User: The target is large ribosomal subunit protein bL17 from Coprothermobacter.

Target sequence: MKHRVDGRKLGRKTEARIALLRTLSKQLVIHGEVETTLPKAKELKRFADKLVTHAKSKELHDIRLVEKHLGDRELVKKLTDEIAPRFAEVNGGYTTVLKTGFRKGDGAPTAIVRWSK

Starting minibinder: GELRRRIRRLLRWVRRNPRELRRRLRELREEHKRQAEEDEENGEADEGVENAAKYEENDPKLIYVVFRLLYREMGVDPTSAEAKAAYRRYIEQ

Co-folded model of the target and the binder:
């Protein structure tokens, strides 16, 4: 358990988890899909669906949140101008998880995450 | 390039081995069925996760997963424009 001297620093596992989700989200925006373990794919789905929700909004604070996570103006533009408009008429379900089997070494279940449209 | 040659070999294999392709599709469906049953028993069912057992063997999503597995066997980057075009060409024929 991690605790600041002043009690304000949050755990390093949370920071590492968010950094991974940001990396996976960038790959999803760049390539239209990404392969990872099934648990991480489910997490990415939730994270990326929220990103699309923010990108569909024209409000500044939502776009700034997208910028915070993607860190690259070209990726933000791609998400807001190219990807999010595909989902203008739906609420949710922007990403789909497709199971692809098991990883050789440890047998971990794998999946791809891709945009639903 | 080497990528295009690998993809050409893959498409030739798929065309010449329709029974093997169907076997792989059936195996994938059966595996998804087993996984879905396990998820239900564990209370981990998730509507956002596609259950391939619901689909016909010729469903584009199942075929795509098989193509991704074939790409992996051949060392082909599945996100490349060439790999995506190969899948699309197969589906549209």
């Amino acid at each position: 358990m991690k605790h600041r001297v002043d009690g304000r620093k949050l755990g390093r596992k949370t920071e590492a988890r968010i950094a991974l989700l940001r990396t996976l989200s960038k790959q999803l925006v760049i390539h239209g899909e990404v392969e990872t373990t099934l648990p991480k794919a489910k997490e990415l789905k939730r994270f990326a669906d929220k990103l699309v929700t923010h990108a569909k909004s024209k409000e500044l604070h939502d776009i700034r949140l997208v910028e915070k996570h993607l860190g690259d103006r070209e990726l933000v533009k791609k998400l807001t101008d190219e990807i999010a408009p595909r989902f203008a008429e739906v609420n949710g379900g922007y990403t789909t998880v497709l199971k692809t089997g098991f990883r050789k070494g440890d047998g971990a279940p794998t999946a791809i995450v891709r945009w639903s449209k | 390039g080497e990528l295009r040659r690998r993809i050409r070999r893959l498409l030739r294999w798929v065309r010449r081995n329709p029974r093997e392709l169907r076997r792989r599709l059936r195996e994938l469906r059966e595996e998804h069925k087993r996984q879905a049953e396990e998820d239900e028993e564990n209370g981990e069912a998730d509507e956002g996760v596609e259950n391939a057992a619901k689909y016909e063997e010729n469903d584009p999503k199942l075929i795509y997963v098989v193509f991704r597995l074939l790409y992996r066997e051949m060392g082909v980057d599945p996100t490349s424009a060439e790999a995506k075009a190969a899948y699309r060409r197969y589906i549209e024929q």

Nothing here has been made or tested; all structures and binding effects are predictions.

For the first step, tell me what E56P does to predicted affinity.

Model: Leaves it about unchanged. Neither glutamate nor proline at this binder loop position keeps steady contact with the target. The starting design remains the running best.

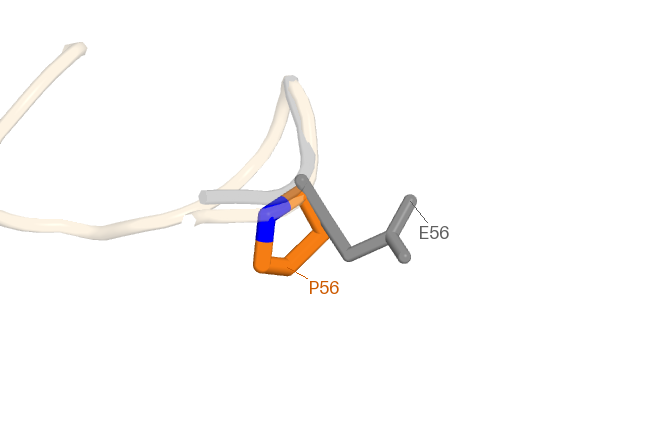
E56P, with no target residue near enough to draw; close-ups show old side chains in gray, new ones in orange and target residues in blue. These views use one predicted model apiece and draw its polar contacts as dashes; only those that persist from model to model count as bonds in the text.

User: Might a variant with D39E, E50A and Y64F be expected to bind more poorly?

Model: No; it should bind better, and becomes the running best. On binder helix 2, E39 keeps the salt bridge to target K99. In the loop, A50 stops packing on target T96 and L98 but retains its backbone hydrogen bond to V97. On helix 3, F64 gives up tyrosine's hydrogen bond to target E33 and packs against L98, I112 and R114, a plausible home for a nonpolar ring. No single substitution can take the credit.

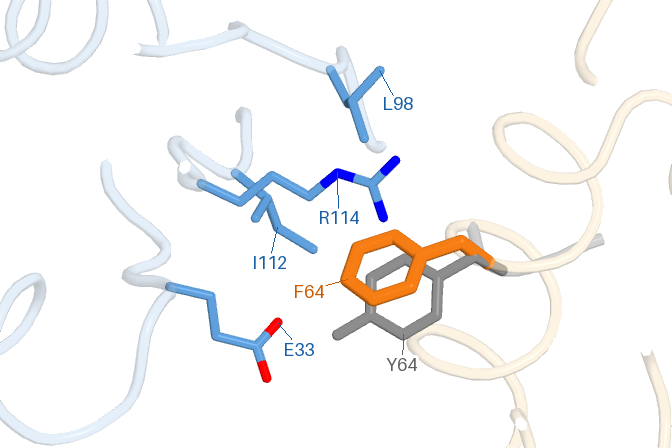
Y64F with target E33, L98, I112 and R114.

User: Suppose H32E were introduced. What would happen to binding?

Model: It would probably weaken sharply. H32, on helix 2, packs against target K99 and hydrogen-bonds to its backbone. With glutamate, no reliable pose emerges, perhaps because a negative charge sits badly beside that backbone. H32 stays.

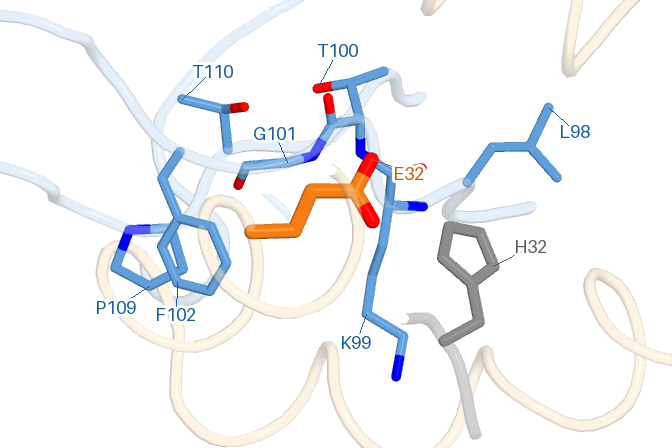
H32E overlaid on the earlier pose, with target L98 through F102, P109 and T110.

User: So if I introduce A36E, does predicted binding go down?

Model: Yes, it drops steeply. A36, on helix 2, only grazes target K99, and the variant finds no convincing placement. Glutamate may be too bulky here, despite the lysine's opposite charge. A36 stays.

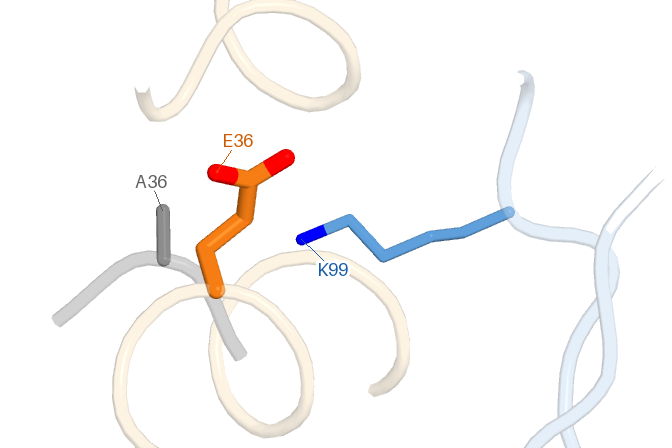
A36E overlaid on the earlier pose, with target K99.

User: Tell me what R68W does to computed affinity.

Model: Raises it. On helix 3, arginine forms a salt bridge with target E33 and packs on I112. Tryptophan lies against E33, E35 and I112 and hydrogen-bonds to E35. Its broad ring and NH donor seem to suit this partly acidic, partly nonpolar patch. W68 joins the running best.

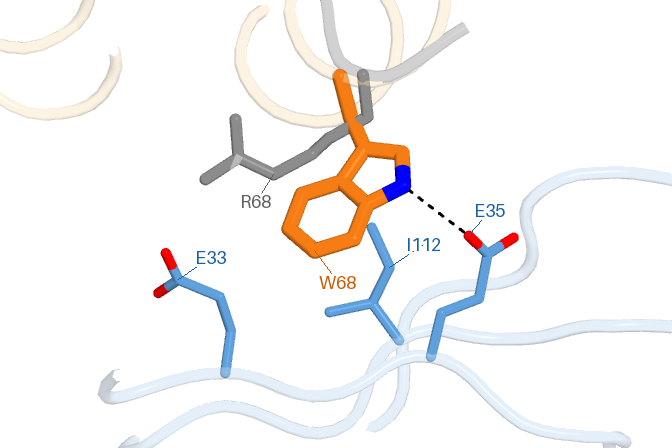
R68W with target E33, E35 and I112.

User: Might the A36G variant be expected to bind more poorly?

Model: Yes, much poorer binding is expected, with no dependable pose. Losing a faint touch on target K99 hardly explains that, but glycine may destabilize helix 2. Given the glutamate result, this position seems to need something small and helix-friendly, so alanine stays.

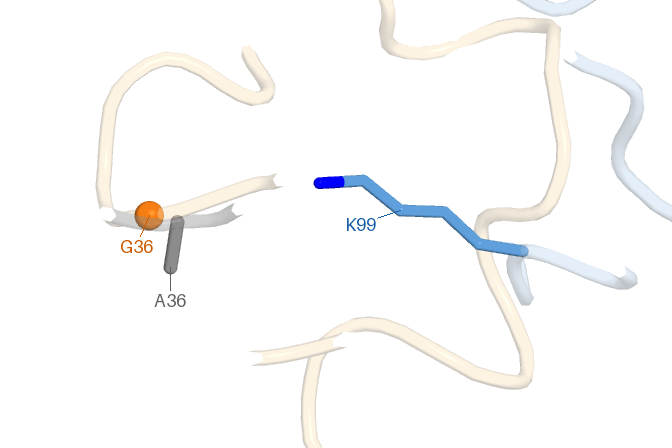
A36G overlaid on the earlier pose, with target K99.

User: Suppose the next step were R72K. What would happen?

Model: Binding would likely improve. Both residues reach from helix 3 to form a salt bridge with target E35, so the contacts don't explain the gain. K72 is carried forward.

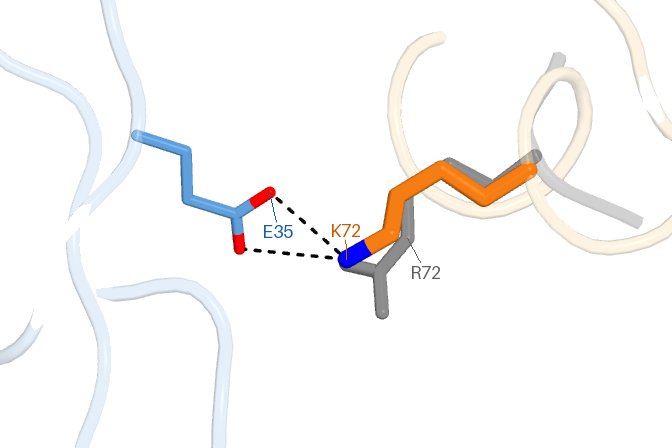
R72K with target E35.

User: So if I introduce F64Y, does modelled binding go down?

Model: Yes, by a lot. F64 now nestles against target E33, L98, I112 and R114, and adding a hydroxyl leaves no trustworthy pose. Tyrosine docks in the starting design, so the trouble may depend on changed neighbors such as binder W68. F64 stays.

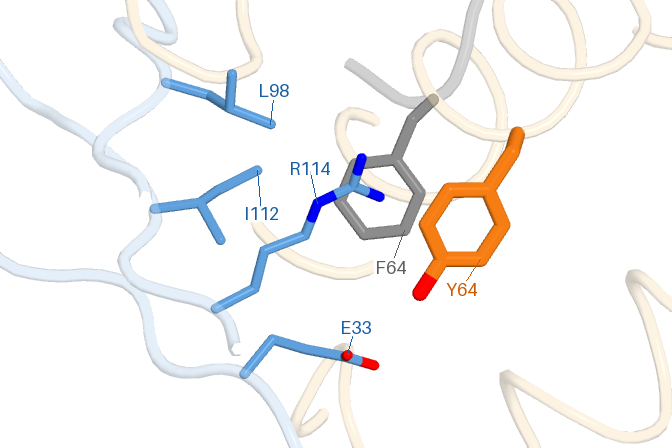
F64Y overlaid on the earlier pose, with target E33, L98, I112 and R114.

User: Tell me what H32N does to predicted affinity.

Model: Raises it, and N32 enters the running best. Asparagine still packs on target K99, though this model lacks histidine's hydrogen bond to the backbone. The contacts don't account for the improvement; set beside H32E, it suggests that a compact, neutral polar group fits here.

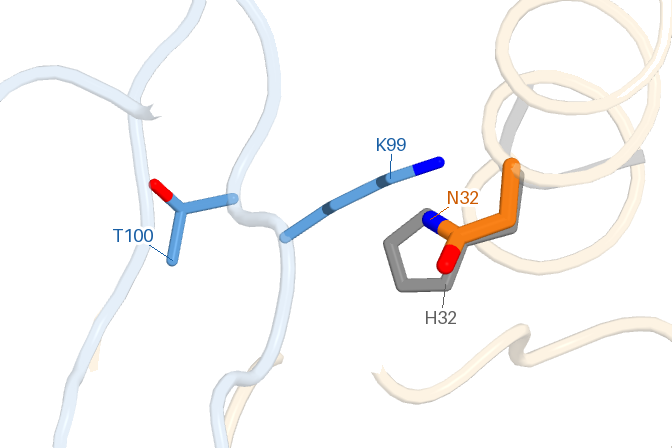
H32N with target K99 and T100.

User: Might V65T be expected to bind more poorly?

Model: Yes, poorer binding is expected. V65, on helix 3, packs against target L98 and T100. Threonine keeps L98 and adds a hydrogen bond to R114 but loses T100. The bond apparently doesn't repay the lost nonpolar packing, so valine stays.

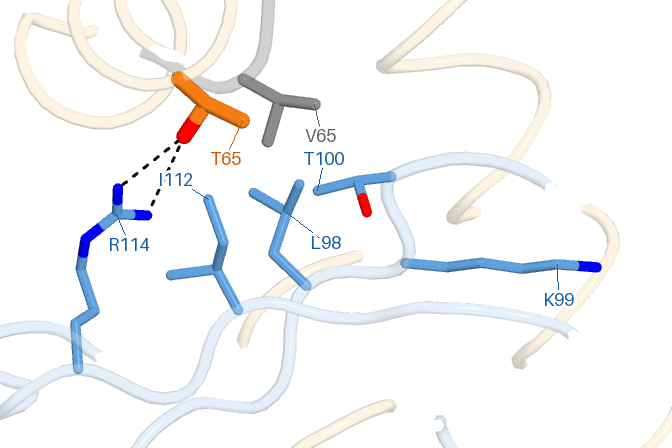
V65T with target L98, K99, T100, I112 and R114.

User: Suppose E39M, V49I and A50L went in together. What would happen?

Model: Binding would probably weaken greatly. M39 cannot form the salt bridge to target K99. In the loop, I49 touches target L38 and K99 but loses valine's contacts with K42 and V97, while L50 loses the backbone hydrogen bond to V97. Any of these could be responsible, and none is kept.

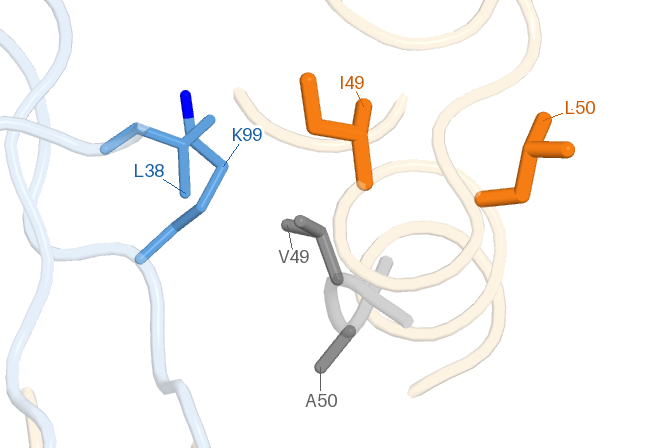
V49I and A50L with target L38 and K99, the old binder overlaid on the new pose.

User: So if I introduce K72Y, does predicted binding go down?

Model: Yes, it falls heavily, and no credible pose remains. Tyrosine cannot replace the salt bridge to target E35. Since arginine and lysine both make it, positive charge probably matters here, though the ring's bulk could also hurt. K72 stays.

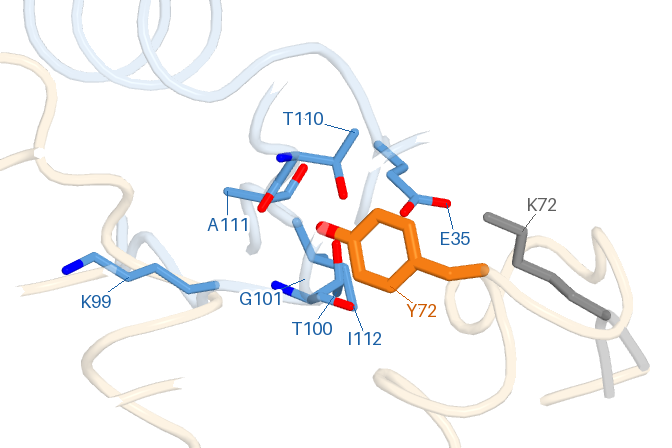
K72Y overlaid on the earlier pose, with target E35, K99 through G101 and T110 through I112.

User: Tell me what E39D, A50P and W68Y together do to computed affinity.

Model: They lower it greatly. D39 loses the salt bridge to target K99, although aspartate makes it in the starting design. P50, which has no backbone NH, loses the hydrogen bond to target V97. Y68 still packs on target E35 and I112, but without tryptophan's hydrogen bond or its contact with E33. The effects can't be separated, and the running best stands.

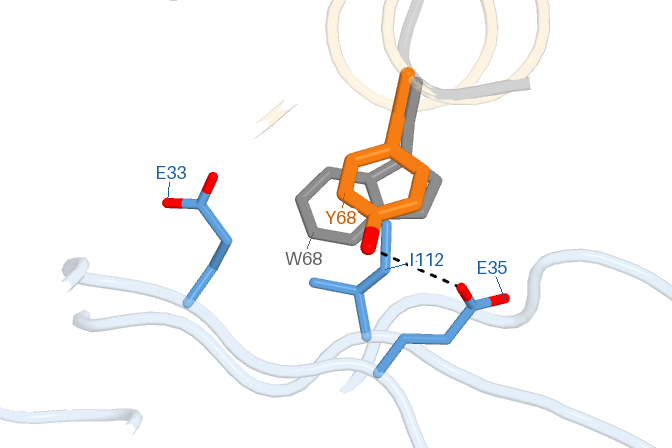
W68Y with target E33, E35 and I112.

User: Might L28W be expected to bind more poorly?

Model: Yes, far poorer binding is expected. L28, on helix 2, just brushes target K99. Tryptophan reaches K99, T100 and G101, but binder E31 comes away from target F102, and binder N32 from K99. The large ring seems to displace its neighbors, so leucine stays.

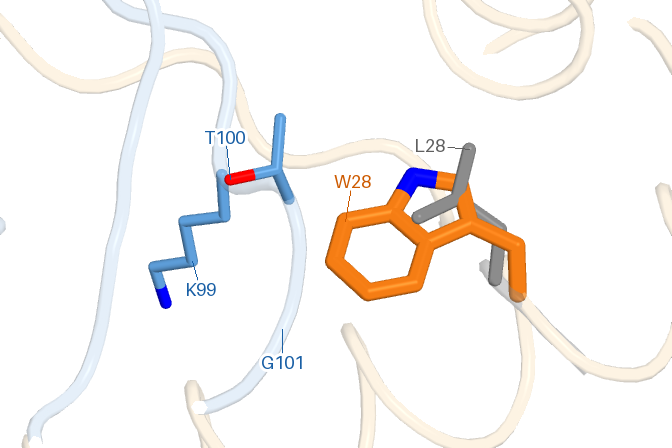
L28W with target K99, T100 and G101.

User: Suppose W13F, A52L and E56P were introduced. What would happen to binding?

Model: It would likely improve, and all three join the running best. Position 13 on helix 1 and position 56 in the loop have no lasting target contact before or after. L52, also in the loop, gains only a light touch on target L98 and K99. E56P alone changes little in the starting design, and these contacts don't reveal the source of the gain.

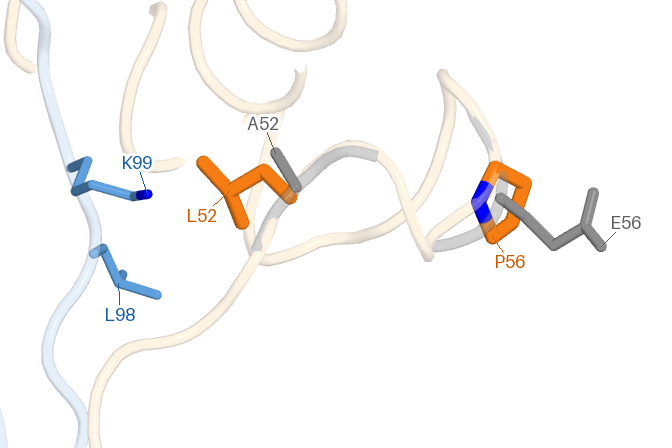
A52L and E56P with target L98 and K99.

User: So if I introduce Q35M, does predicted binding go down?

Model: No, it holds roughly steady. Binder Q35, on helix 2, packs against target K99 and F102. Methionine keeps both and adds G101 and P109, but the wider contact brings no clear benefit. Q35 stays.

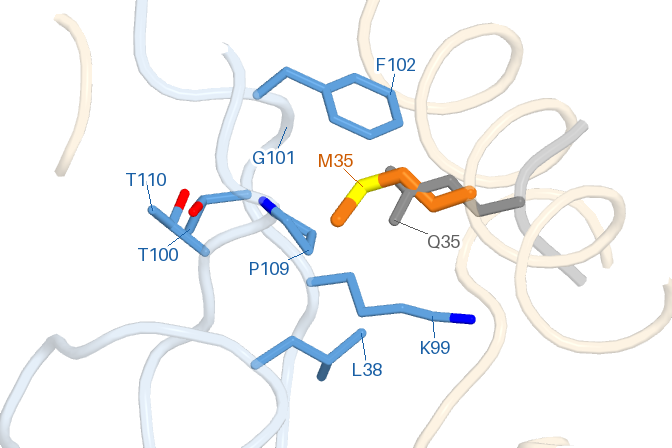
Q35M with target L38, K99 through F102, P109 and T110.

User: Which design comes out best overall?

Model: The one carrying W13F, H32N, D39E, E50A, A52L, E56P, Y64F, R68W and R72K. It is predicted to bind far better than the start, with a confidently modelled interface in which N32 does hydrogen-bond to the backbone of target K99.

Final sequence: GELRRRIRRLLRFVRRNPRELRRRLRELREENKRQAEEEEENGEADEGVANLAKYPENDPKLIFVVFWLLYKEMGVDPTSAEAKAAYRRYIEQ

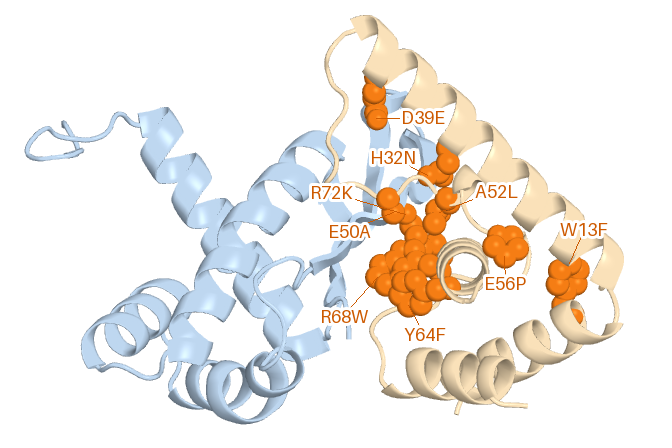
The final complex, with the target pale blue, the binder pale orange and side chains that differ from the start as orange spheres.

User: What does this target want from a binder?

Model: The predictions favor a grip on the target strand from V97 to F102 and on the neighboring E33, E35 and I112. Around target K99, binder helix 2 does best with a neutral polar residue at 32, alanine at 36 and an acid at 39. In the loop, the favored designs keep valine at 49 and a backbone hydrogen bond from 50 to target V97, though these positions only change in combinations.

On helix 3, the predictions favor nonpolar F64 and V65 against target L98, tryptophan at 68 across E33, E35 and I112, and a positive charge at 72, preferably lysine, facing E35.

They disfavor tryptophan at 28, glutamate at 32 or 36, glycine at 36, added hydroxyls at 64 or 65, and tyrosine at 72. Extra contact alone does not ensure better predicted binding, especially when it displaces contacts already in place.